Researcher: The target is a YdhG-like domain-containing protein: MDGLALFNSYLNKQQDSFKPCLIALRNLVLSIAPYAEETFSYQVHCFKHHYMLVGIGVTKDFCSLYTMSPKLVKSMKDELKGCKVSGTTIHFSPADALPEPLITKIILERIRQNELLAATRKK

The starting minibinder is: DEEDAYDEALDILFERRLRRQRARDGNPSLDEILDEFFEFLEKIFDEHEDGDEEEVIAALMKQ

Predicted structure:
């Protein structure tokens, strides 16, 4: 199933108020990682580059970015002070504009981590 | 296929951890389940930084 069809299946199950935020999140991830494979994994919409990269979904009445990296969240602690963070998950209000520079930095770091890991395991 | 085996192992592990968390904590939020799962994965990947994928899959499946 292509990535758009998979995303629309997930999107159609969400309340209308969350759809613009989810669409914006997906578009931002794909603008940075257009090569990423989209999957439905861990009960959310995920992106894969070598390994799972990030996920997006609706939880606790937020649009959520699942960073999947405790190290990333720890290293970006000061930059994330203005965000609602639960463990490795960052929550965004569907009513607010996404902080695109911050999300871009997160995705780039996740790409770096996955590419490094893949390089060390291909022997 | 090597990628399929890795993805399948992760799916199996996620479902096992989901069941254990529900048995222990009742009905944890999806966020809590995912946080514990990815923290666990990071520990395994760190412990097997130099290992091949078969070694990493074996370590994951021991949990």
């Amino acid at each position: 199933m292509d990535g758009l069809a998979l995303f629309n299946s997930y999107l159609n199950k969400q309340q209308d108020s969350f759809k613009p935020c989810l669409i914006a999140l997906r578009n931002l991830v794909l603008s940075i990682a257009p090569y990423a494979e989209e999957t439905f994994s861990y009960q959310v919409h995920c992106f894969k580059h070598h390994y799972m990269l990030v996920g997006i979904g609706v939880t606790k009445d937020f649009c959520s970015l699942y960073t999947m990296s405790p190290k990333l969240v720890k290293s970006m602690k000061d930059e994330l002070k203005g965000c609602k963070v639960s463990g490795t998950t960052i929550h965004f209000s569907p009513a607010d504009a996404l902080p695109e520079p911050l999300i871009t930095k997160i995705i780039l770091e996740r790409i770096r981590q996955n590419e490094l890991l893949a390089a060390t395991r291909k022997k | 296929d090597e990628e399929d085996a890795y993805d399948e192992a992760l799916d199996i592990l996620f479902e096992r951890r989901l069941r254990r968390q529900r048995a222990r904590d009742g009905n944890p939020s999806l966020d809590e389940i995912l946080d514990e799962f990815f923290e666990f994965l990071e520990k395994i990947f760190d412990e097997h930084e130099d290992g091949d994928e078969e070694e990493v899959i074996a370590a994951l499946m021991k949990q």

Modeller: Every structure and binding outcome here is computed rather than measured.

Researcher: Is the binder's glutamate 49 to proline variant a stronger binder?

Modeller: No, it is predicted to bind about as well. Either residue in this loop only grazes the target's Thr120, so there is little contact to lose. The starting design remains the baseline.

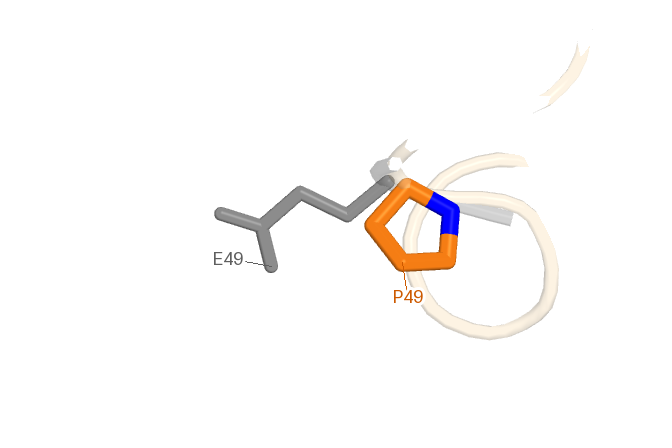
Glutamate 49 to proline, with the old side chain gray and the new one orange; target residues, blue in close-ups, are too distant to appear here. Only one of the repeated predictions is pictured each time, with dashes for its possible hydrogen bonds; some don't hold up in repeat predictions, and the text doesn't count them.

Researcher: Does leucine 30 to threonine weaken binding?

Modeller: No, predicted binding looks unaffected. This position in helix 2 stops resting against the target's Gln43 and Thr59. New contacts may compensate, as binder Leu10 meets target Tyr42 and binder Leu34 meets target Val44. The baseline keeps leucine.

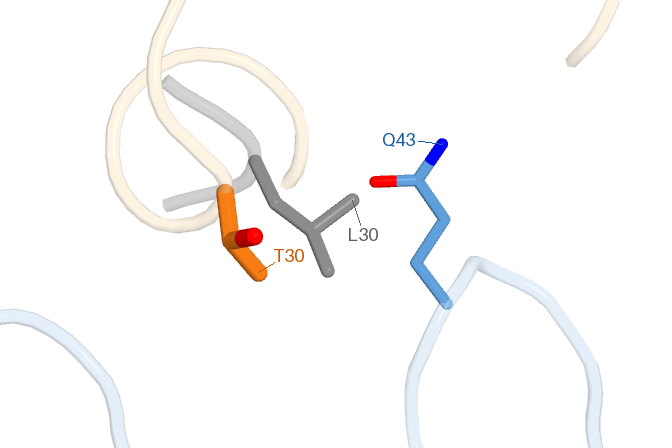
Leucine 30 to threonine near target Gln43, with the old binder laid onto the new pose.

Researcher: If we change glutamate 53 to leucine, do we lose affinity?

Modeller: No, we gain predicted affinity. Glutamate in helix 3 hardly reaches the target's Tyr51, whereas leucine lies against target Tyr51 and Arg121 and forms a backbone-to-backbone hydrogen bond with the latter. A nonpolar side chain probably suits the aromatic ring and arginine's hydrocarbon stem. Leu53 joins the baseline.

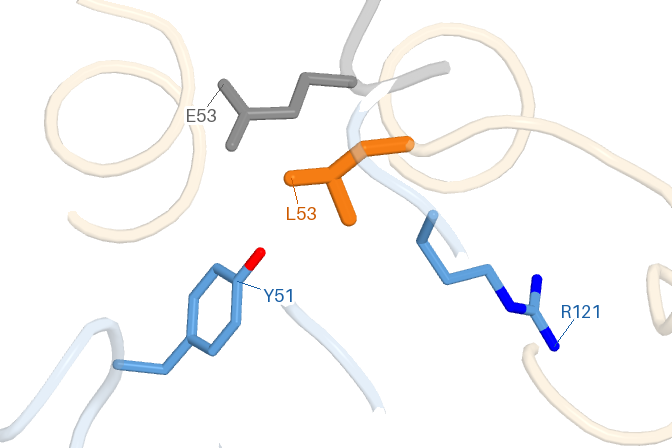
Glutamate 53 to leucine, with target Tyr51 and Arg121.

Researcher: In which direction does glutamate 2 to glutamine push binding?

Modeller: Nowhere; the prediction stays put. This residue at the start of helix 1 trades packing against target Lys122 for a glancing contact with target Lys123. Its charge seems dispensable, and the baseline is unchanged.

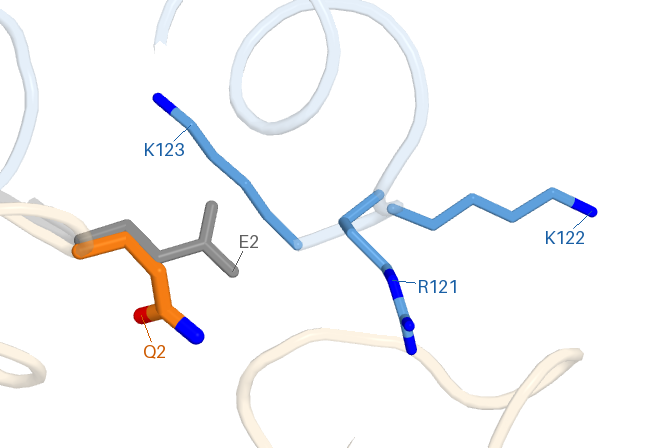
Glutamate 2 to glutamine, with target Arg121, Lys122 and Lys123.

Researcher: Together, do aspartate 11 to alanine, leucine 18 to phenylalanine and aspartate 52 to arginine strengthen or weaken the complex?

Modeller: They are predicted to weaken it. In helix 1, Ala11 loses faint contacts with target Ser41 and Tyr42, while Phe18 meets target Gln43 as leucine does. In the binder's loop, Arg52 gives up packing against target Lys123 and only skims it and target Arg121. Charge repulsion is plausible, but no single replacement can be blamed, and none is kept.

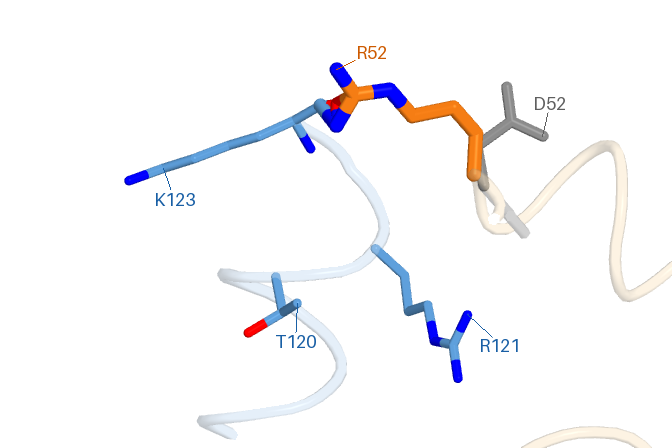
Aspartate 52 to arginine, with target Thr120, Arg121 and Lys123.

Researcher: Is phenylalanine 45 to serine likely to strengthen binding?

Modeller: Yes, that is the prediction. This helix 2 position gives up packing against target Leu117 and Arg121, but keeps its backbone hydrogen bond to that arginine and adds another through serine's hydroxyl. Binder Val56 also settles against the arginine, though binder Asp31 loses its bond to target His91. A better fit around the arginine may explain the gain. Ser45 enters the baseline.

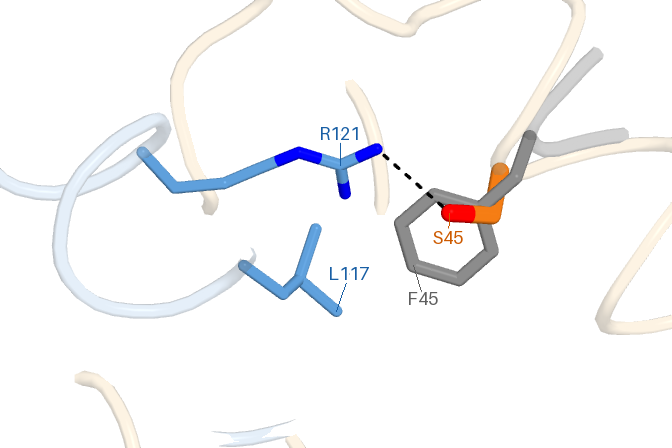
Phenylalanine 45 to serine, with target Leu117 and Arg121.

Researcher: Is the aspartate 7 to tryptophan variant a stronger binder?

Modeller: No, it is modelled as weaker. Tryptophan in helix 1 lies against target Lys48, Tyr51 and Met52, but loses the salt bridge to that lysine. Binder Glu3 also loses its contacts with target His50 and its salt bridge to target Lys122, suggesting that the bulky ring disturbs its neighbours. Aspartate stays.

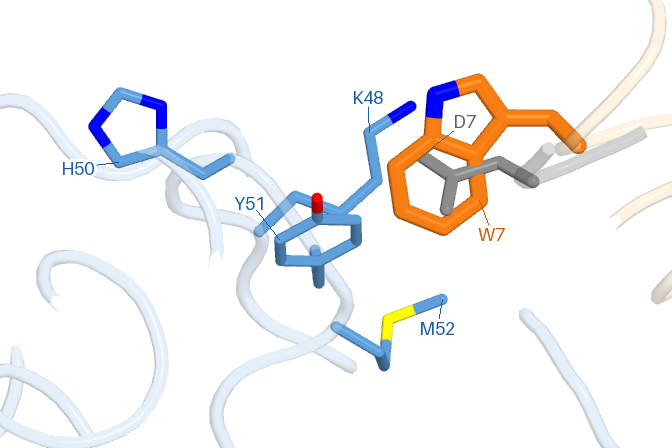
Aspartate 7 to tryptophan, with target Lys48, His50, Tyr51 and Met52.

Researcher: Does leucine 18 to proline weaken binding?

Modeller: Yes, predicted binding falls sharply. Leucine rests against target Gln43, whereas the proline variant cannot be placed reliably on the target. Proline lacks the backbone hydrogen that helical bonding needs, so it probably disrupts helix 1. The baseline stands.

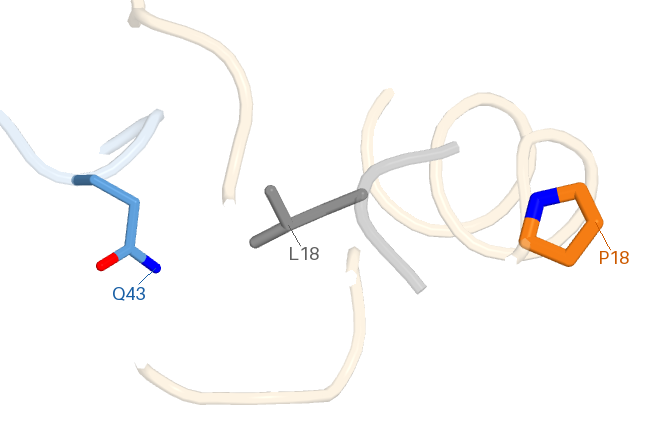
Leucine 18 to proline near target Gln43, with the variant laid onto the earlier design's pose.

Researcher: If we change histidine 48 to aspartate, do we lose affinity?

Modeller: Yes, predicted affinity falls. This loop residue loses only a light touch on target Arg121, but binder Ser45 also loses its side-chain bond to that arginine, and binder Val56 its packing there. The salt bridge from binder Glu3 to target Lys122 goes too. These losses apparently outweigh new contacts from binder Asp7 and Asp11, and histidine is retained.

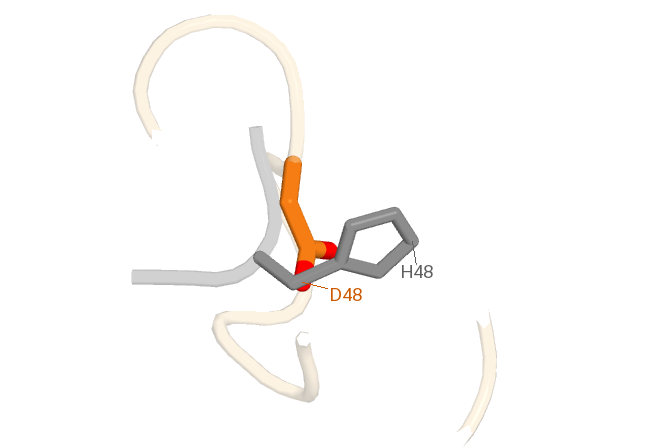
Histidine 48 to aspartate, with no target residue near enough to draw.

Researcher: In which direction do glutamate 3 to aspartate, aspartate 46 to glycine and valine 56 to aspartate push binding?

Modeller: Steeply downward, in the prediction. The shorter Asp3 gains a hydrogen bond to target Tyr51, but loses one to target His50 and the salt bridge to target Lys122. Gly46 removes helix 2's salt bridge to target Lys71, and Asp56 ends valine's packing against target Arg121. Any of these could contribute, and all are dropped.

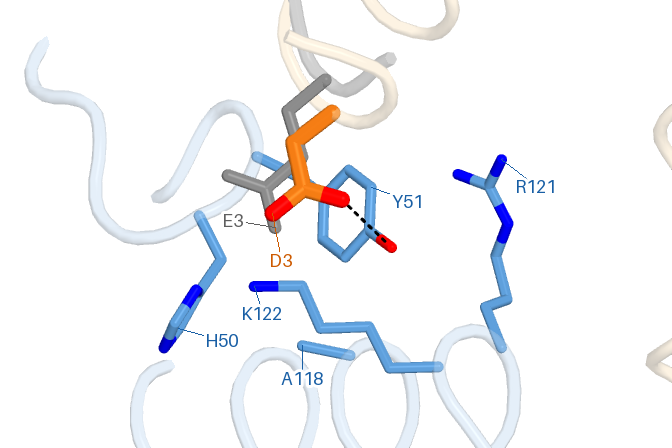
Glutamate 3 to aspartate, with target residues including His50, Tyr51 and Lys122.

Researcher: On the current baseline, does glutamate 49 to proline strengthen or weaken the complex?

Modeller: It greatly strengthens the modelled complex. Proline itself only brushes target Arg121, which binder Val56 no longer leans on. Binder Asp7 gains contact with target Tyr51 and a hydrogen bond to the backbone of target Met52, while binder Asp11 meets target Ser41. Those gains also appear in the Asp48 variant, so contacts alone don't explain the result. Proline may steady the loop in a way that helps once Leu53 and Ser45 are present. It joins the baseline.

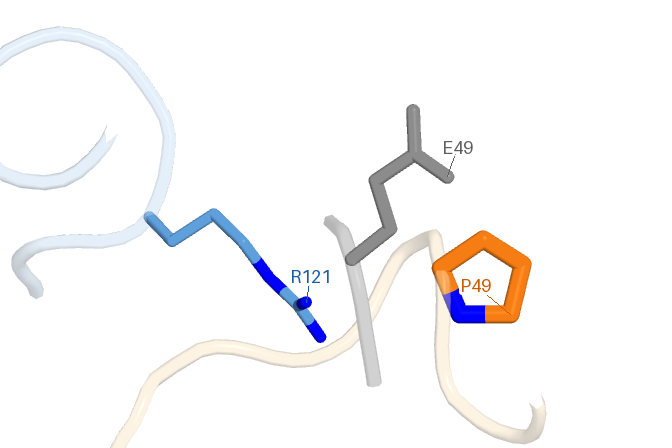
Glutamate 49 to proline, with target Arg121.

Researcher: Is leucine 30 to alanine likely to strengthen binding?

Modeller: No, it is expected to weaken it greatly. Alanine loses contact with target Gln43, and the contacts just gained by binder Asp7 and Asp11 vanish. Threonine also loses direct contact yet is tolerated in the starting design, so the difference may lie in alanine's smaller size or the changed baseline. Leucine stays.

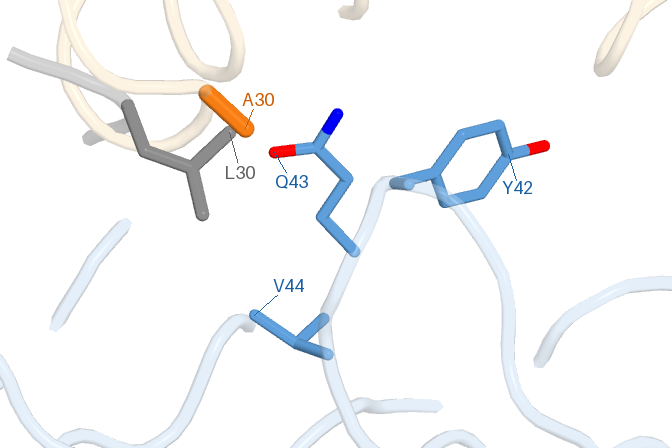
Leucine 30 to alanine, with target Tyr42, Gln43 and Val44.

Researcher: Is the aspartate 52 to serine variant a stronger binder?

Modeller: No, its computed binding is about the same. The loop contact moves from target Lys123 to Lys122. Binder Leu53 gains a backbone hydrogen bond with the latter while binder Glu3 loses its hold there, perhaps an even trade. The baseline is unchanged.

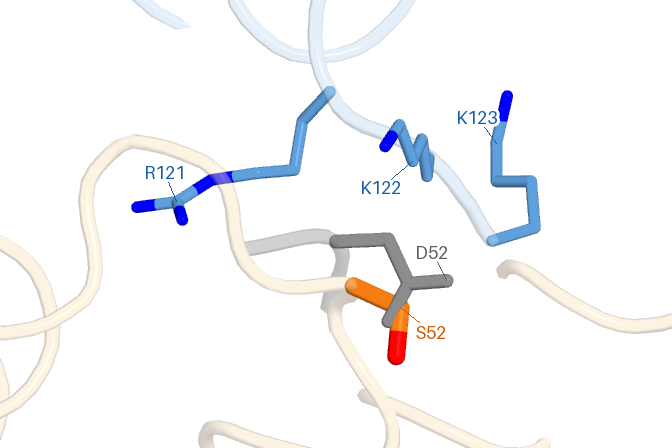
Aspartate 52 to serine, with target Arg121, Lys122 and Lys123.

Researcher: Do aspartate 11 to glutamate, glutamate 39 to threonine and serine 45 to leucine together weaken binding?

Modeller: No, they strengthen predicted binding. The longer Glu11 lies against target Ser41 and Tyr42, hydrogen bonding to the serine instead of the tyrosine's backbone. In helix 2, Thr39 largely withdraws from target Pro70, and Leu45 keeps only the backbone bond to target Arg121, so serine's hydroxyl seems dispensable. Binder Asp31 shifts from target Thr59 and Tyr66 to Ser86, and binder Leu30 reaches target Tyr66. No replacement can be credited alone; all three enter the baseline.

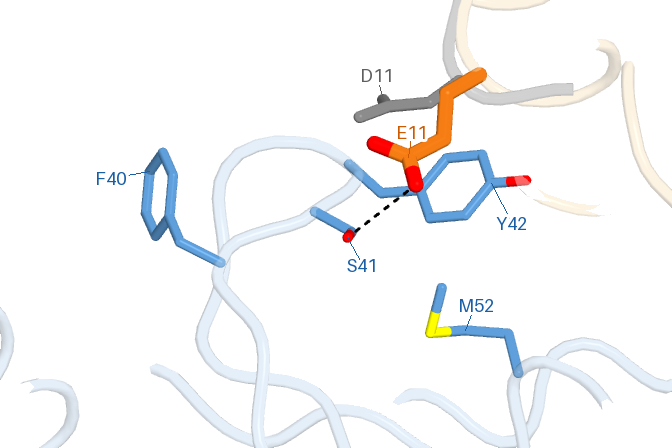
Aspartate 11 to glutamate, with target Phe40, Ser41, Tyr42 and Met52.

Researcher: If we now change aspartate 52 to serine, do we lose affinity?

Modeller: No, predicted affinity is kept. Packing against target Lys123 gives way to a faint contact with target Lys122, and binder Leu53 loses its backbone bond to target Arg121. The contacts don't show why this is tolerated. The baseline keeps aspartate.

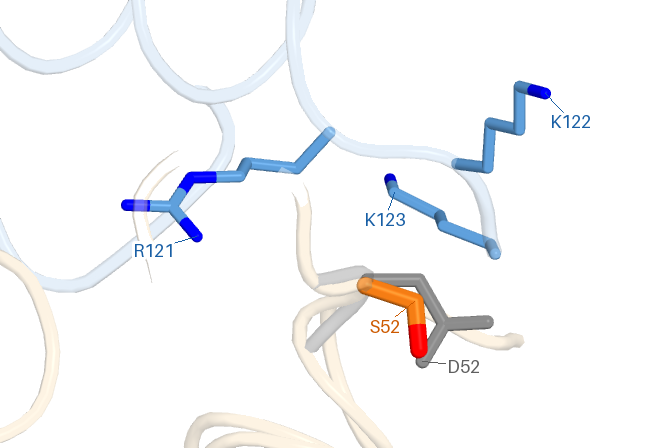
Aspartate 52 to serine, beside target Arg121, Lys122 and Lys123.

Researcher: In which direction does aspartate 7 to serine push binding?

Modeller: Neither way, as modelled. Serine gives up the salt bridge to target Lys48 and the close contacts with target Tyr51 and Met52. That suggests tryptophan's earlier penalty comes from bulk more than lost charge. Serine is not carried forward.

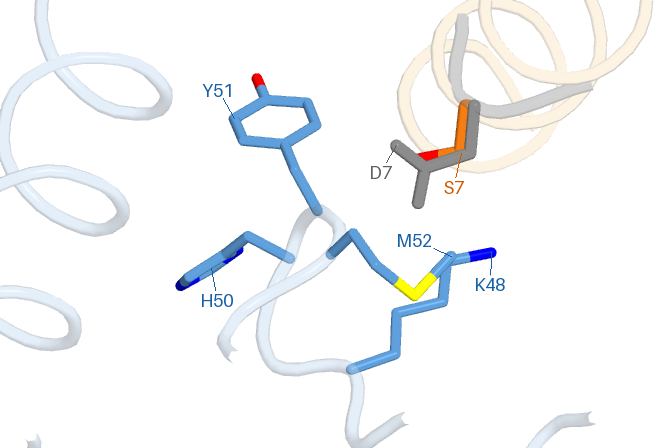
Aspartate 7 to serine, with target Lys48, His50, Tyr51 and Met52.

Researcher: Does leucine 34 to methionine strengthen or weaken the complex?

Modeller: It is predicted to do neither. Methionine in helix 2 preserves the nonpolar contact with target Tyr42 and Tyr66 and also reaches target Met68. Possibly offsetting this, binder Asp31 loses its bond to target Ser86, and binder Phe38 its packing against target Pro70. Leucine remains.

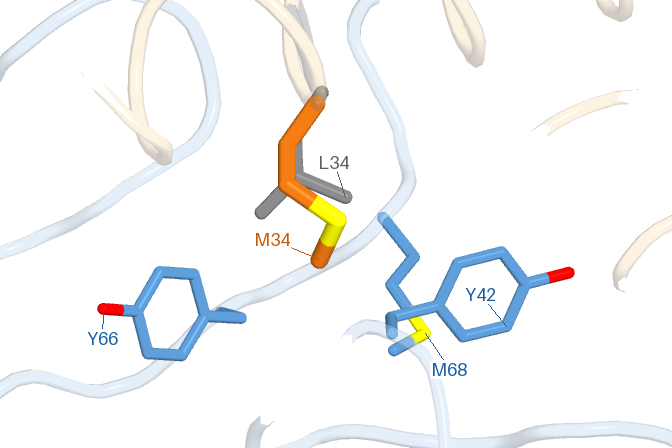
Leucine 34 to methionine, with target Tyr42, Tyr66 and Met68.

Researcher: Which design comes out best overall?

Modeller: The one carrying Glu11, Thr39, Leu45, Pro49 and Leu53, which has a confidently modelled interface and far better predicted binding than the start: DEEDAYDEALEILFERRLRRQRARDGNPSLDEILDEFFTFLEKILDEHPDGDLEEVIAALMKQ

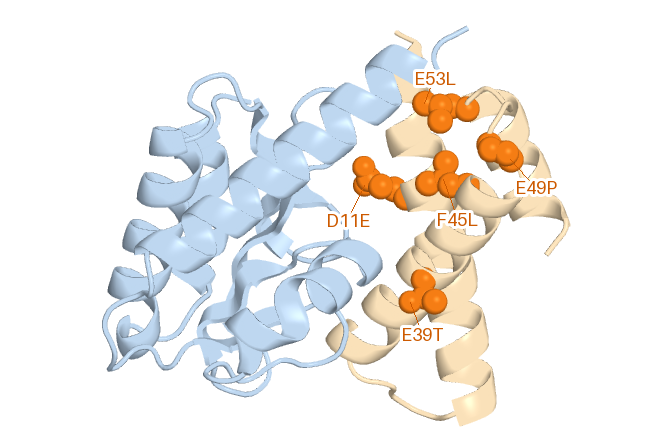
The final complex, with the target pale blue, the binder pale orange and side chains that differ from the start as orange spheres.

Researcher: What does this target want from a binder?

Modeller: The predictions favor a nonpolar centre, with binder Phe14, Leu34, Phe37 and Phe38 around target Tyr42, and binder Leu30 against target Gln43 and Tyr66. Methionine also serves at 34; the phenylalanines' importance is inferred from contacts alone. They also favor leucine at binder position 53, beside target Tyr51, Leu117 and Arg121, and proline at 49, amid binder residues whose backbones bond to that arginine.

Acidic binder residues surround these patches: Glu3 pairs with target Lys122, Asp46 with target Lys71, Glu11 with target Ser41, and Asp31 with target Ser86, Thr89 and His91, though none is tested alone. Binder positions 2, 7 and 52 tolerate neutral polar side chains.

In the binder, the predictions argue against proline at helical position 18, tryptophan at 7, alanine at 30 and aspartate at 48, and against the combinations containing Arg52 or Gly46 and Asp56. They also support revisiting a neutral replacement once its surroundings change.